Substitutions in a nanobody directed at a bacterial acyltransferase

The target is a bacterial acyltransferase, or possibly one domain of it. The binding site spans short strands and adjoining loops, with both charged and uncharged side chains.

Target sequence: MNLRSTARSNPLGPNHPVIISTRRAGARLTIGDDFGMTGGSLVCDERISIGDRVWVGANTVIADTDFHPLQPQQRKAAPLDAKTAPIAIADDVFIGMDALILKGVSIGAGAVIGAGSVLRRDVPAGAIVAGNPAVVVGELTD

Starting nanobody: QVQLVESGGGLVQVGGSLRLSCVVSGSFPIDKPIGWYRQAPGKRREMVADILTPTAIDYAGSVKGRFTISRDNAKKTSYLQMNNVKPEDTGVYYCRLNTADGYWGQGTQVTVSS

Predicted structure:
Amino acid sequence: MNLRSTARSNPLGPNHPVIISTRRAGARLTIGDDFGMTGGSLVCDERISIGDRVWVGANTVIADTDFHPLQPQQRKAAPLDAKTAPIAIADDVFIGMDALILKGVSIGAGAVIGAGSVLRRDVPAGAIVAGNPAVVVGELTD
Amino acid sequence: QVQLVESGGGLVQVGGSLRLSCVVSGSFPIDKPIGWYRQAPGKRREMVADILTPTAIDYAGSVKGRFTISRDNAKKTSYLQMNNVKPEDTGVYYCRLNTADGYWGQGTQVTVSS
Repeated sequence: MNLRSTARSNPLGPNHPVIISTRRAGARLTIGDDFGMTGGSLVCDERISIGDRVWVGANTVIADTDFHPLQPQQRKAAPLDAKTAPIAIADDVFIGMDALILKGVSIGAGAVIGAGSVLRRDVPAGAIVAGNPAVVVGELTD
Repeated sequence: QVQLVESGGGLVQVGGSLRLSCVVSGSFPIDKPIGWYRQAPGKRREMVADILTPTAIDYAGSVKGRFTISRDNAKKTSYLQMNNVKPEDTGVYYCRLNTADGYWGQGTQVTVSS
């Protein structure tokens, strides 16, 4: 595991030290071998699974929670009672810088997530995605 | 749309075994997490077991070594094999297809008696 948290640890400079949070009782974060990340955040309120050889570009956020309820009255009454859904990132995934991986997203093995992408839907294995919302723009073959 | 229907619940003696089934109508994506959760009276719903990728399976510490999750893609079904059950395993068991909005079954009651 390689967590780069200083401004000098990567030429892009992290926006802050890497933040890894398990904020709720029973939250389960698992990370495989050879994981790399520069700055950014992993926020796990329910379940995040990251496979082997996953590399995450500078300042990307991976969060399995809405952080707050979406309905205004619920947010006023219980601001921390947010919906969650598990995130699964398979082996050999590359995630570009400044991406947002939102709750409930599964990323198939070998996929490439373009810089600045916002993932709201699953990414097929070997796909290349980009944009907000992210869409398939290509695929890895050989 | 997706519907999940649990079955196989009922009364089981301490130390016994029970197999729960969750049949998924519609899409059954093999690379999307599917999980089993349970809720005892007066307690929060908790994860019991999940299949996060075809090769990544996880269990709550309280059931590890006793419960086994599996899936049969041809039958669009997930199973939870419950062995050596304990009184604290009593509760309503739900399966979930883990999307951003989540699809839940209606639940099946498991009651462990001495």

All structures and changes in binding described here come from computation, not experiment. Residues are numbered sequentially along each chain, not by an antibody scheme. Each step makes substitutions in the template, the best binder so far, and is compared with it.

Step 1. CDR3 receives N to L at position 98 and A to L at position 100. N98 rests against target P86, while A100 grazes target A85, K103 and G104. The variant ranks lower. It has no reliable pose, so whether either leucine fits poorly is unresolved.

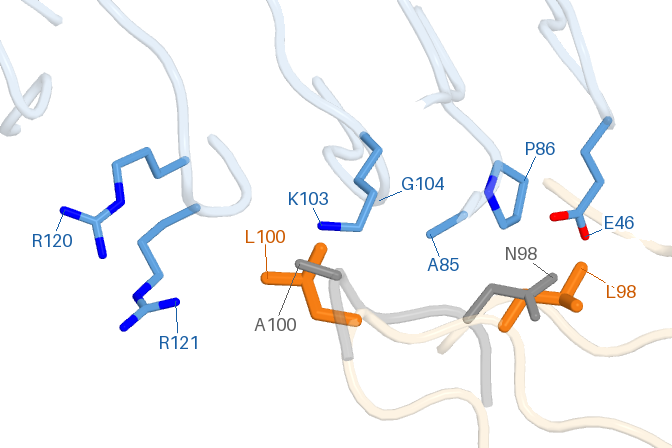
Leucines at binder positions 98 and 100 near target P86, K103 and G104, with old side chains gray, new ones orange and target residues blue. Each close-up shows one of several predicted models, with close polar atoms joined by dashes; the text follows the consensus of the predictions, so the two can differ.

Step 2. In CDR2, L to D at position 52 accompanies D to E at position 58. Both original residues lie against target R47, and D58 forms salt bridges with it and target R28. Predicted affinity falls, and the binder cannot be placed with confidence. Extra negative charge near these arginines is apparently not enough, perhaps because packing and side-chain length also matter.

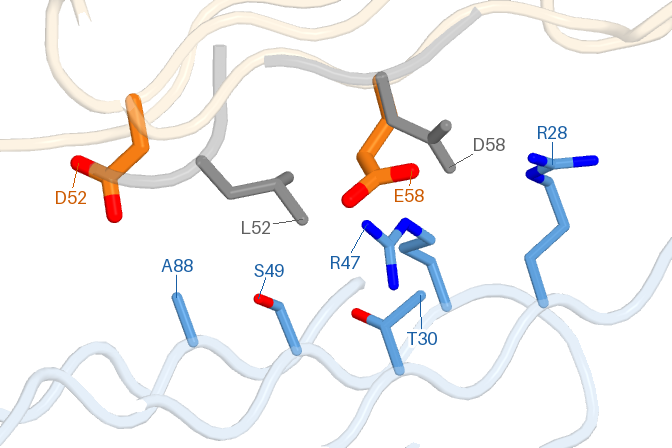
Aspartate 52 and glutamate 58 of the binder, overlaid on the template's pose, near target R28, R47 and S49.

Step 3. The substitutions are D to S at position 58, which bridges target R28 and R47, and N to Y at position 98, which contacts target P86. The modelled interaction gets stronger, and this variant becomes the template. S58 only brushes the arginines, while Y98 keeps the proline contact. Binder K32 gains a hydrogen bond to target S106, and binder A100 meets target K103. Aromatic rings pack well on proline, which may offset the lost salt bridges, though neither substitution is tested alone.

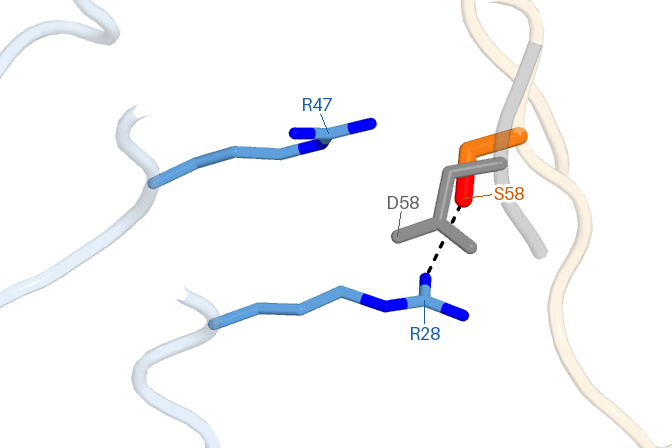
D to S at binder position 58, beside target R28 and R47.

Step 4. This variant combines K to D at position 32, Y to H at position 59 and Y to L at position 98. K32, in CDR1, pairs with target D122 and hydrogen-bonds to target S106 and the G104 backbone. Y59 skims target R28, and Y98 sits on target P86. The design ranks far lower, with no dependable pose. An aspartate facing target D122 would replace attraction with repulsion, one plausible cause.

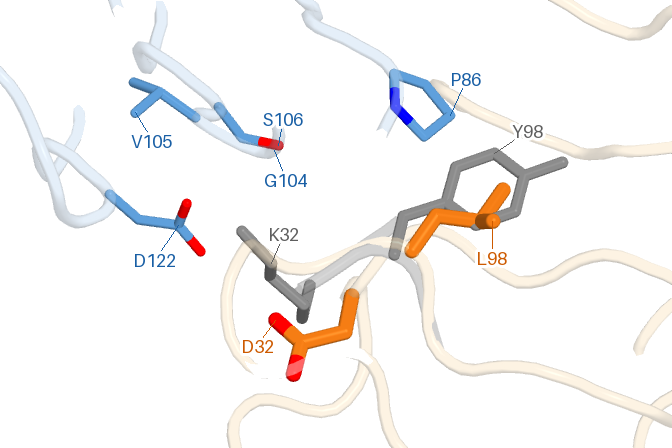
Aspartate 32 and leucine 98 of the binder, with target P86, G104, S106 and D122.

Step 5. CDR3 takes R to K at position 96 and T to M at position 99. R96 forms a salt bridge with target E46, whereas T99 has slight contact with target A85 and G104. The modelled interaction weakens and the pose is uncertain. Lysine preserves the charge, and the contacts do not explain the decline.

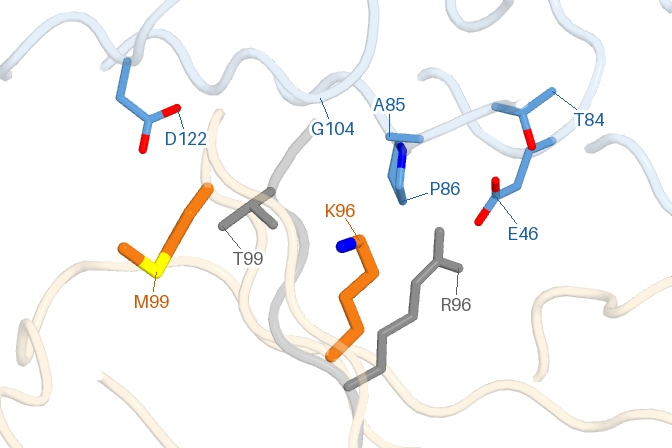
Lysine 96 and methionine 99 of the binder, near target E46, A85 and G104.

Step 6. A to K at position 56 is paired with S to D at position 58, both in CDR2. A56 scarcely reaches target S49, and S58 scarcely reaches target R28 and R47. Predicted affinity rises, giving a new template. K56 forms salt bridges with target D52 and D91, and D58 recovers those with both arginines. Binder framework residues Y37 and M47 pack against target E46 and R28, respectively. Matching neighbouring acidic and basic patches probably outweighs two lost packing contacts and the approach of binder R44 to the like-charged target R24.

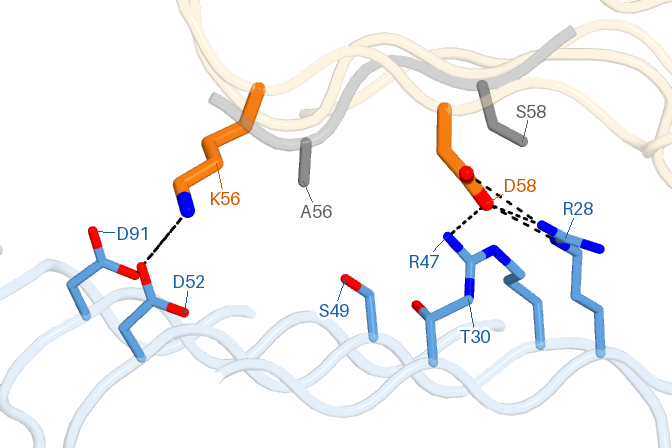
Lysine 56 and aspartate 58 of the binder, with target R28, R47, D52 and D91.

Step 7. The changes are L to G at position 52, which now lies against target S49, and T to Q at position 99, at the edge of target A85 and G104. Predicted affinity is essentially unchanged, and the template is kept. G52 makes no lasting contact, and Q99 only skirts the target. Binder K32 and R96 lose hydrogen bonds, while binder R44 gains a salt bridge to target D81 and binder P33 meets target A88. Gains and losses may cancel, and the leucine appears dispensable here.

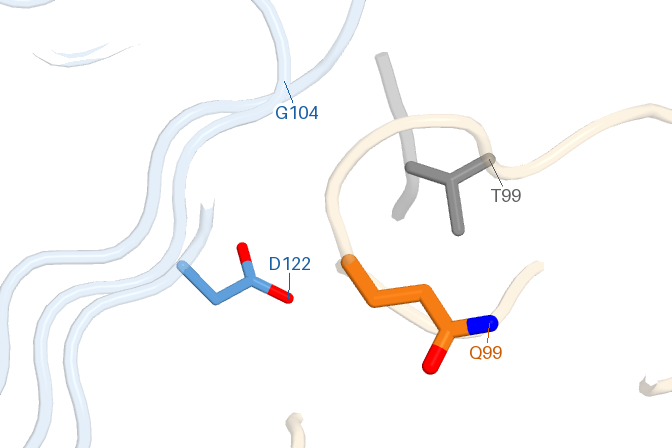
T to Q at binder position 99, near target G104 and D122.

Step 8. CDR2 receives K to S at position 56, D to S at position 58 and Y to K at position 59. K56 and D58 bridge the target's aspartates and arginines, respectively, and the Y59 backbone hydrogen-bonds to target R28. This combination ranks lower. S56 loses contact, S58 makes a hydrogen bond to target R47, and K59 hardly reaches target R28. Binder Y37 also parts from target E46. Neutral serines probably cannot replace both sets of salt bridges.

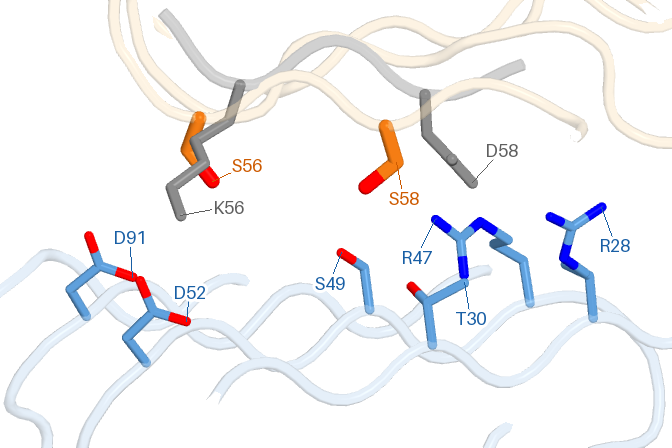
Serines at binder positions 56 and 58, with target R28, R47, D52 and D91.

Step 9. K to L at position 56 comes with Y to M at position 98. The lysine pairs with target D52 and D91, and the tyrosine rests on target R47 and P86. Predicted affinity falls sharply, and no trustworthy pose emerges. Leucine cannot pair with carboxylates and methionine lacks a flat ring, so either may contribute.

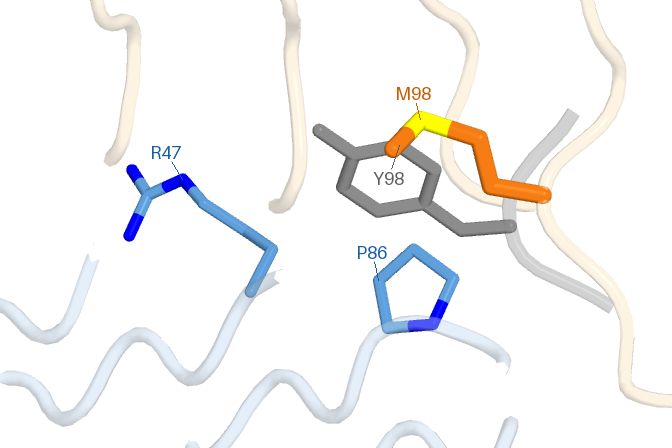
Y to M at binder position 98, beside target R47 and P86.

Step 10. Two CDR2 residues change: D to W at position 50, the salt-bridge partner of target R47, and K to H at position 56, the partner of target D52 and D91. The modelled interaction gets much weaker, leaving the binder's placement unclear. A bulky tryptophan and a mostly neutral histidine would probably sacrifice both charge pairings.

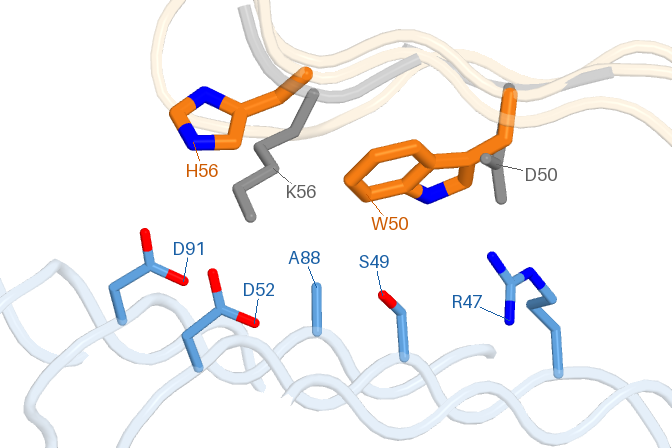
Tryptophan 50 and histidine 56 of the binder, overlaid on the template's pose, with target R47, D52 and D91.

Step 11. The substitutions are P to I at position 33, Y to D at position 59 and Y to R at position 98. P33, in CDR1, lightly touches target A88 and S106. Y59 bonds to target R28 through its backbone, and Y98 contacts target R47 and P86. The variant ranks far lower and yields no credible pose. An arginine near target R47 could be repelled, and removing the proline could alter the loop.

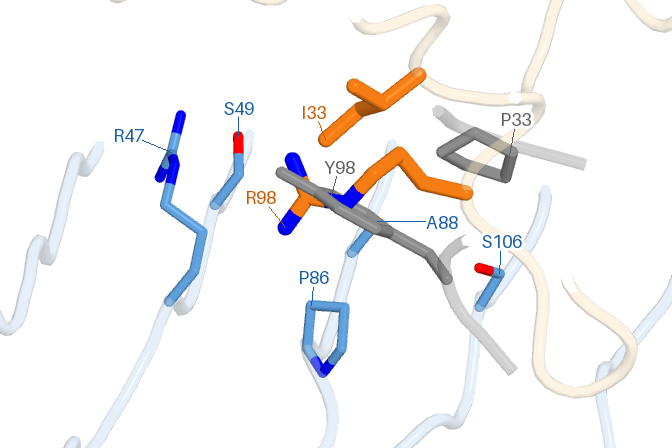
Isoleucine 33 and arginine 98 of the binder, near target R47, P86, A88 and S106.

Step 12. D to N at position 58, which bridges target R28 and R47, joins Y to M at position 98, which lies on target R47 and P86. Predicted affinity drops steeply, without a well-defined pose. Because a neutral residue at position 58 is tolerated in step 3, and step 9 also carries methionine, suspicion falls on losing the tyrosine.

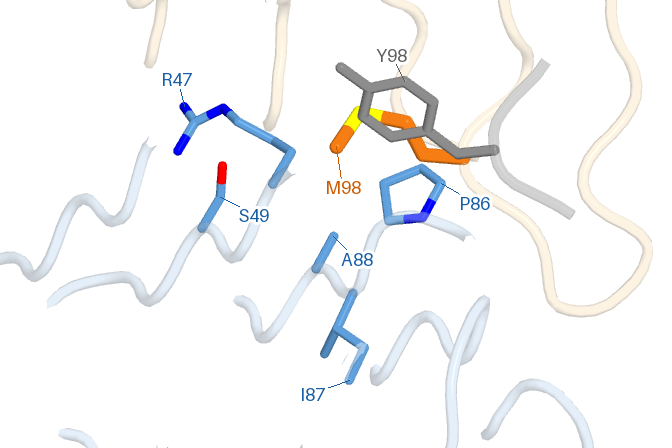
Y to M at binder position 98, with target R47, P86 and A88.

Step 13. CDR3 takes R to D at position 96, Y to R at position 98 and A to V at position 100. R96 pairs with target E46, hydrogen-bonds to the target T84 backbone and, like Y98, touches target P86. A100 makes only glancing contacts. The modelled interaction becomes far weaker, and the geometry is unresolved. The new charges could face like charges at target E46 and R47.

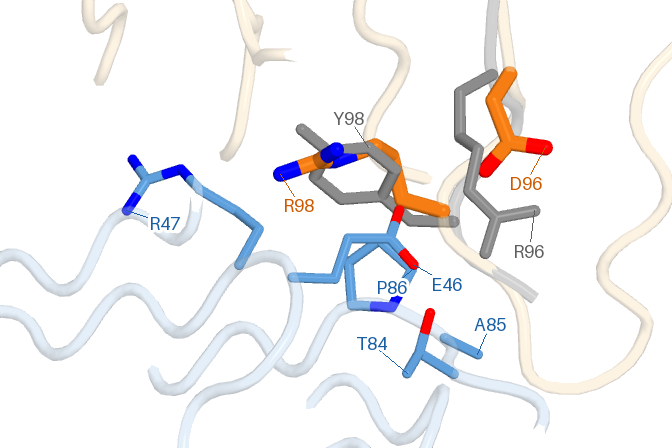
Aspartate 96 and arginine 98 of the binder, overlaid on the template's pose, near target E46, R47 and P86.

Step 14. This variant carries F to V at position 28, T to N at position 55 and R to T at position 96. F28 (CDR1) and T55 (CDR2) have no consistent target contact, whereas R96 engages target E46, T84 and P86. Predicted affinity rises greatly, and the variant becomes the template. None of the new residues makes steady contact. Instead, binder Y37 packs against target R47, and binder R44 bonds to target D81 and the A82 backbone. Binder R45 now holds the links to target E46 and T84, while binder K32 keeps only its salt bridge. A shorter residue at position 96 may let the framework settle closer, but the three substitutions cannot be separated.

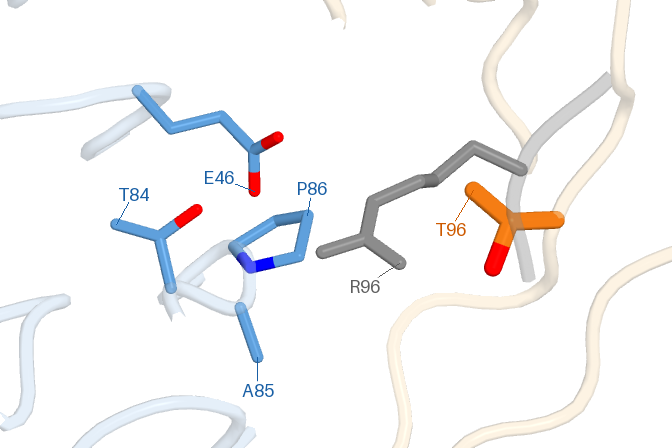
R to T at binder position 96, with target E46, T84 and P86.

Step 15. D to Y at position 50 and K to N at position 56 are combined with A to R at position 100. D50 pairs with target R47, and K56 with target D52 and D91. A100 now rests on target R121, and its backbone hydrogen-bonds to target G104 and D122. The design ranks much lower and cannot be positioned reliably. Lost salt bridges and an arginine beside target R121 are both plausible causes.

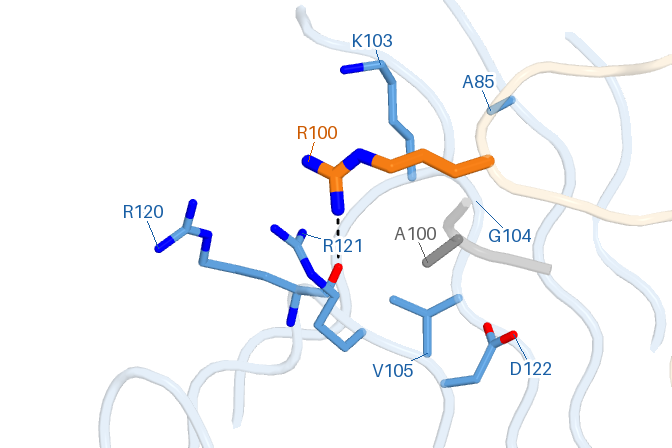
A to R at binder position 100, near target G104, R121 and D122.

Step 16. The changes are Y to R at position 59, Y to T at position 98 and A to V at position 100. Their backbones hydrogen-bond to target R28, S106, and G104 and D122, respectively, and Y98 covers target P86 and A88. The modelled interaction gets weaker. Those hydrogen bonds survive and both T98 and V100 touch additional target residues, although binder R44 loses its bond to target A82. The contacts do not clearly explain the result, but positive charge near target R28 or the missing ring at position 98 may be costly.

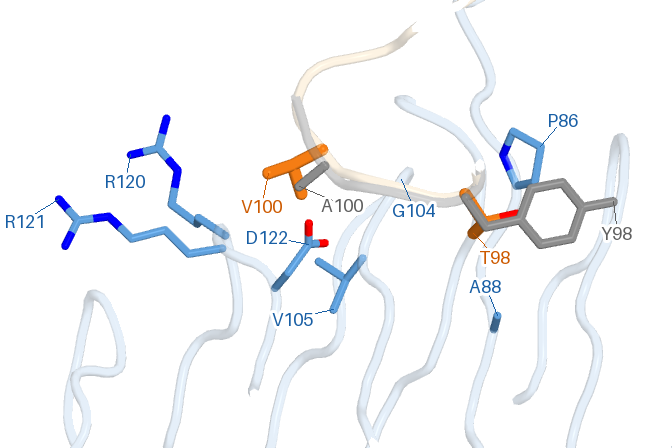
Threonine 98 and valine 100 of the binder, with target P86, A88, G104, R121 and D122.

Step 17. L to Y at position 52 accompanies Y to L at position 98 and T to Y at position 99. L52 contacts target S49, Y98 lies over target P86 and A88, and T99 hydrogen-bonds to target D122. Predicted affinity falls a long way, and no convincing pose is found. The new rings may crowd the interface, while the ring against the proline is again lost.

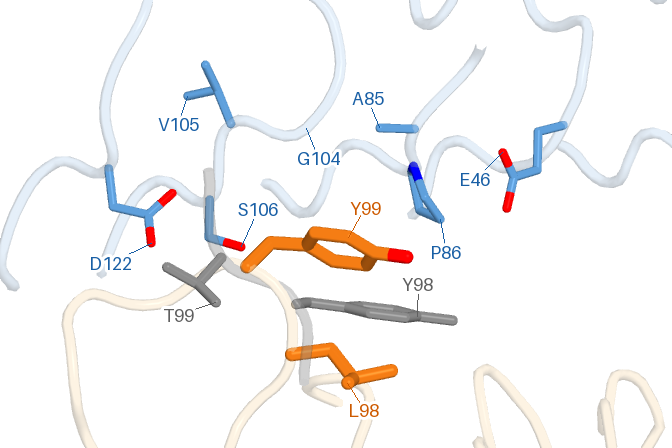
Leucine 98 and tyrosine 99 of the binder, near target P86, S106 and D122.

The best design overall comes from step 14. It ranks far higher than the start and has a confidently predicted interface. It carries F to V at position 28, T to N at position 55, A to K at position 56, R to T at position 96 and N to Y at position 98.

Final nanobody: QVQLVESGGGLVQVGGSLRLSCVVSGSVPIDKPIGWYRQAPGKRREMVADILTPNKIDYAGSVKGRFTISRDNAKKTSYLQMNNVKPEDTGVYYCTLYTADGYWGQGTQVTVSS

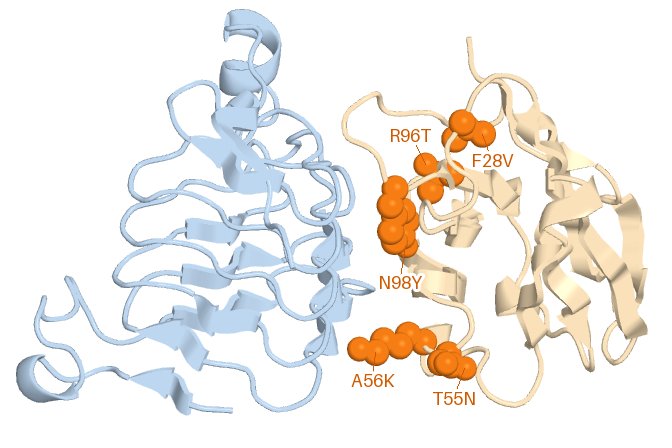
The final complex, with the target pale blue, the binder pale orange and side chains that differ from the start as orange spheres.

Because substitutions always come in groups, preferences at single positions are inferred. The predictions favor matched charges: binder aspartates at positions 50 and 58 facing the target's R47 and R28 patch, lysine at position 56 for target D52 and D91, and lysine at position 32 for target D122. They also favor tyrosine at position 98 over target P86, since every variant replacing it ranks lower. Small residues suit positions 99 and 100, which hydrogen-bond to the target loop residues G104 and D122. The framework contributes too, with Y37, M47 and W104 packing on the target, and R44 and R45 pairing with target D81 and E46. With R45 in that role, a short, neutral residue serves at position 96. The predictions disfavor like charges facing each other, removal of the charge at position 56, and bulky residues at positions 50 and 100.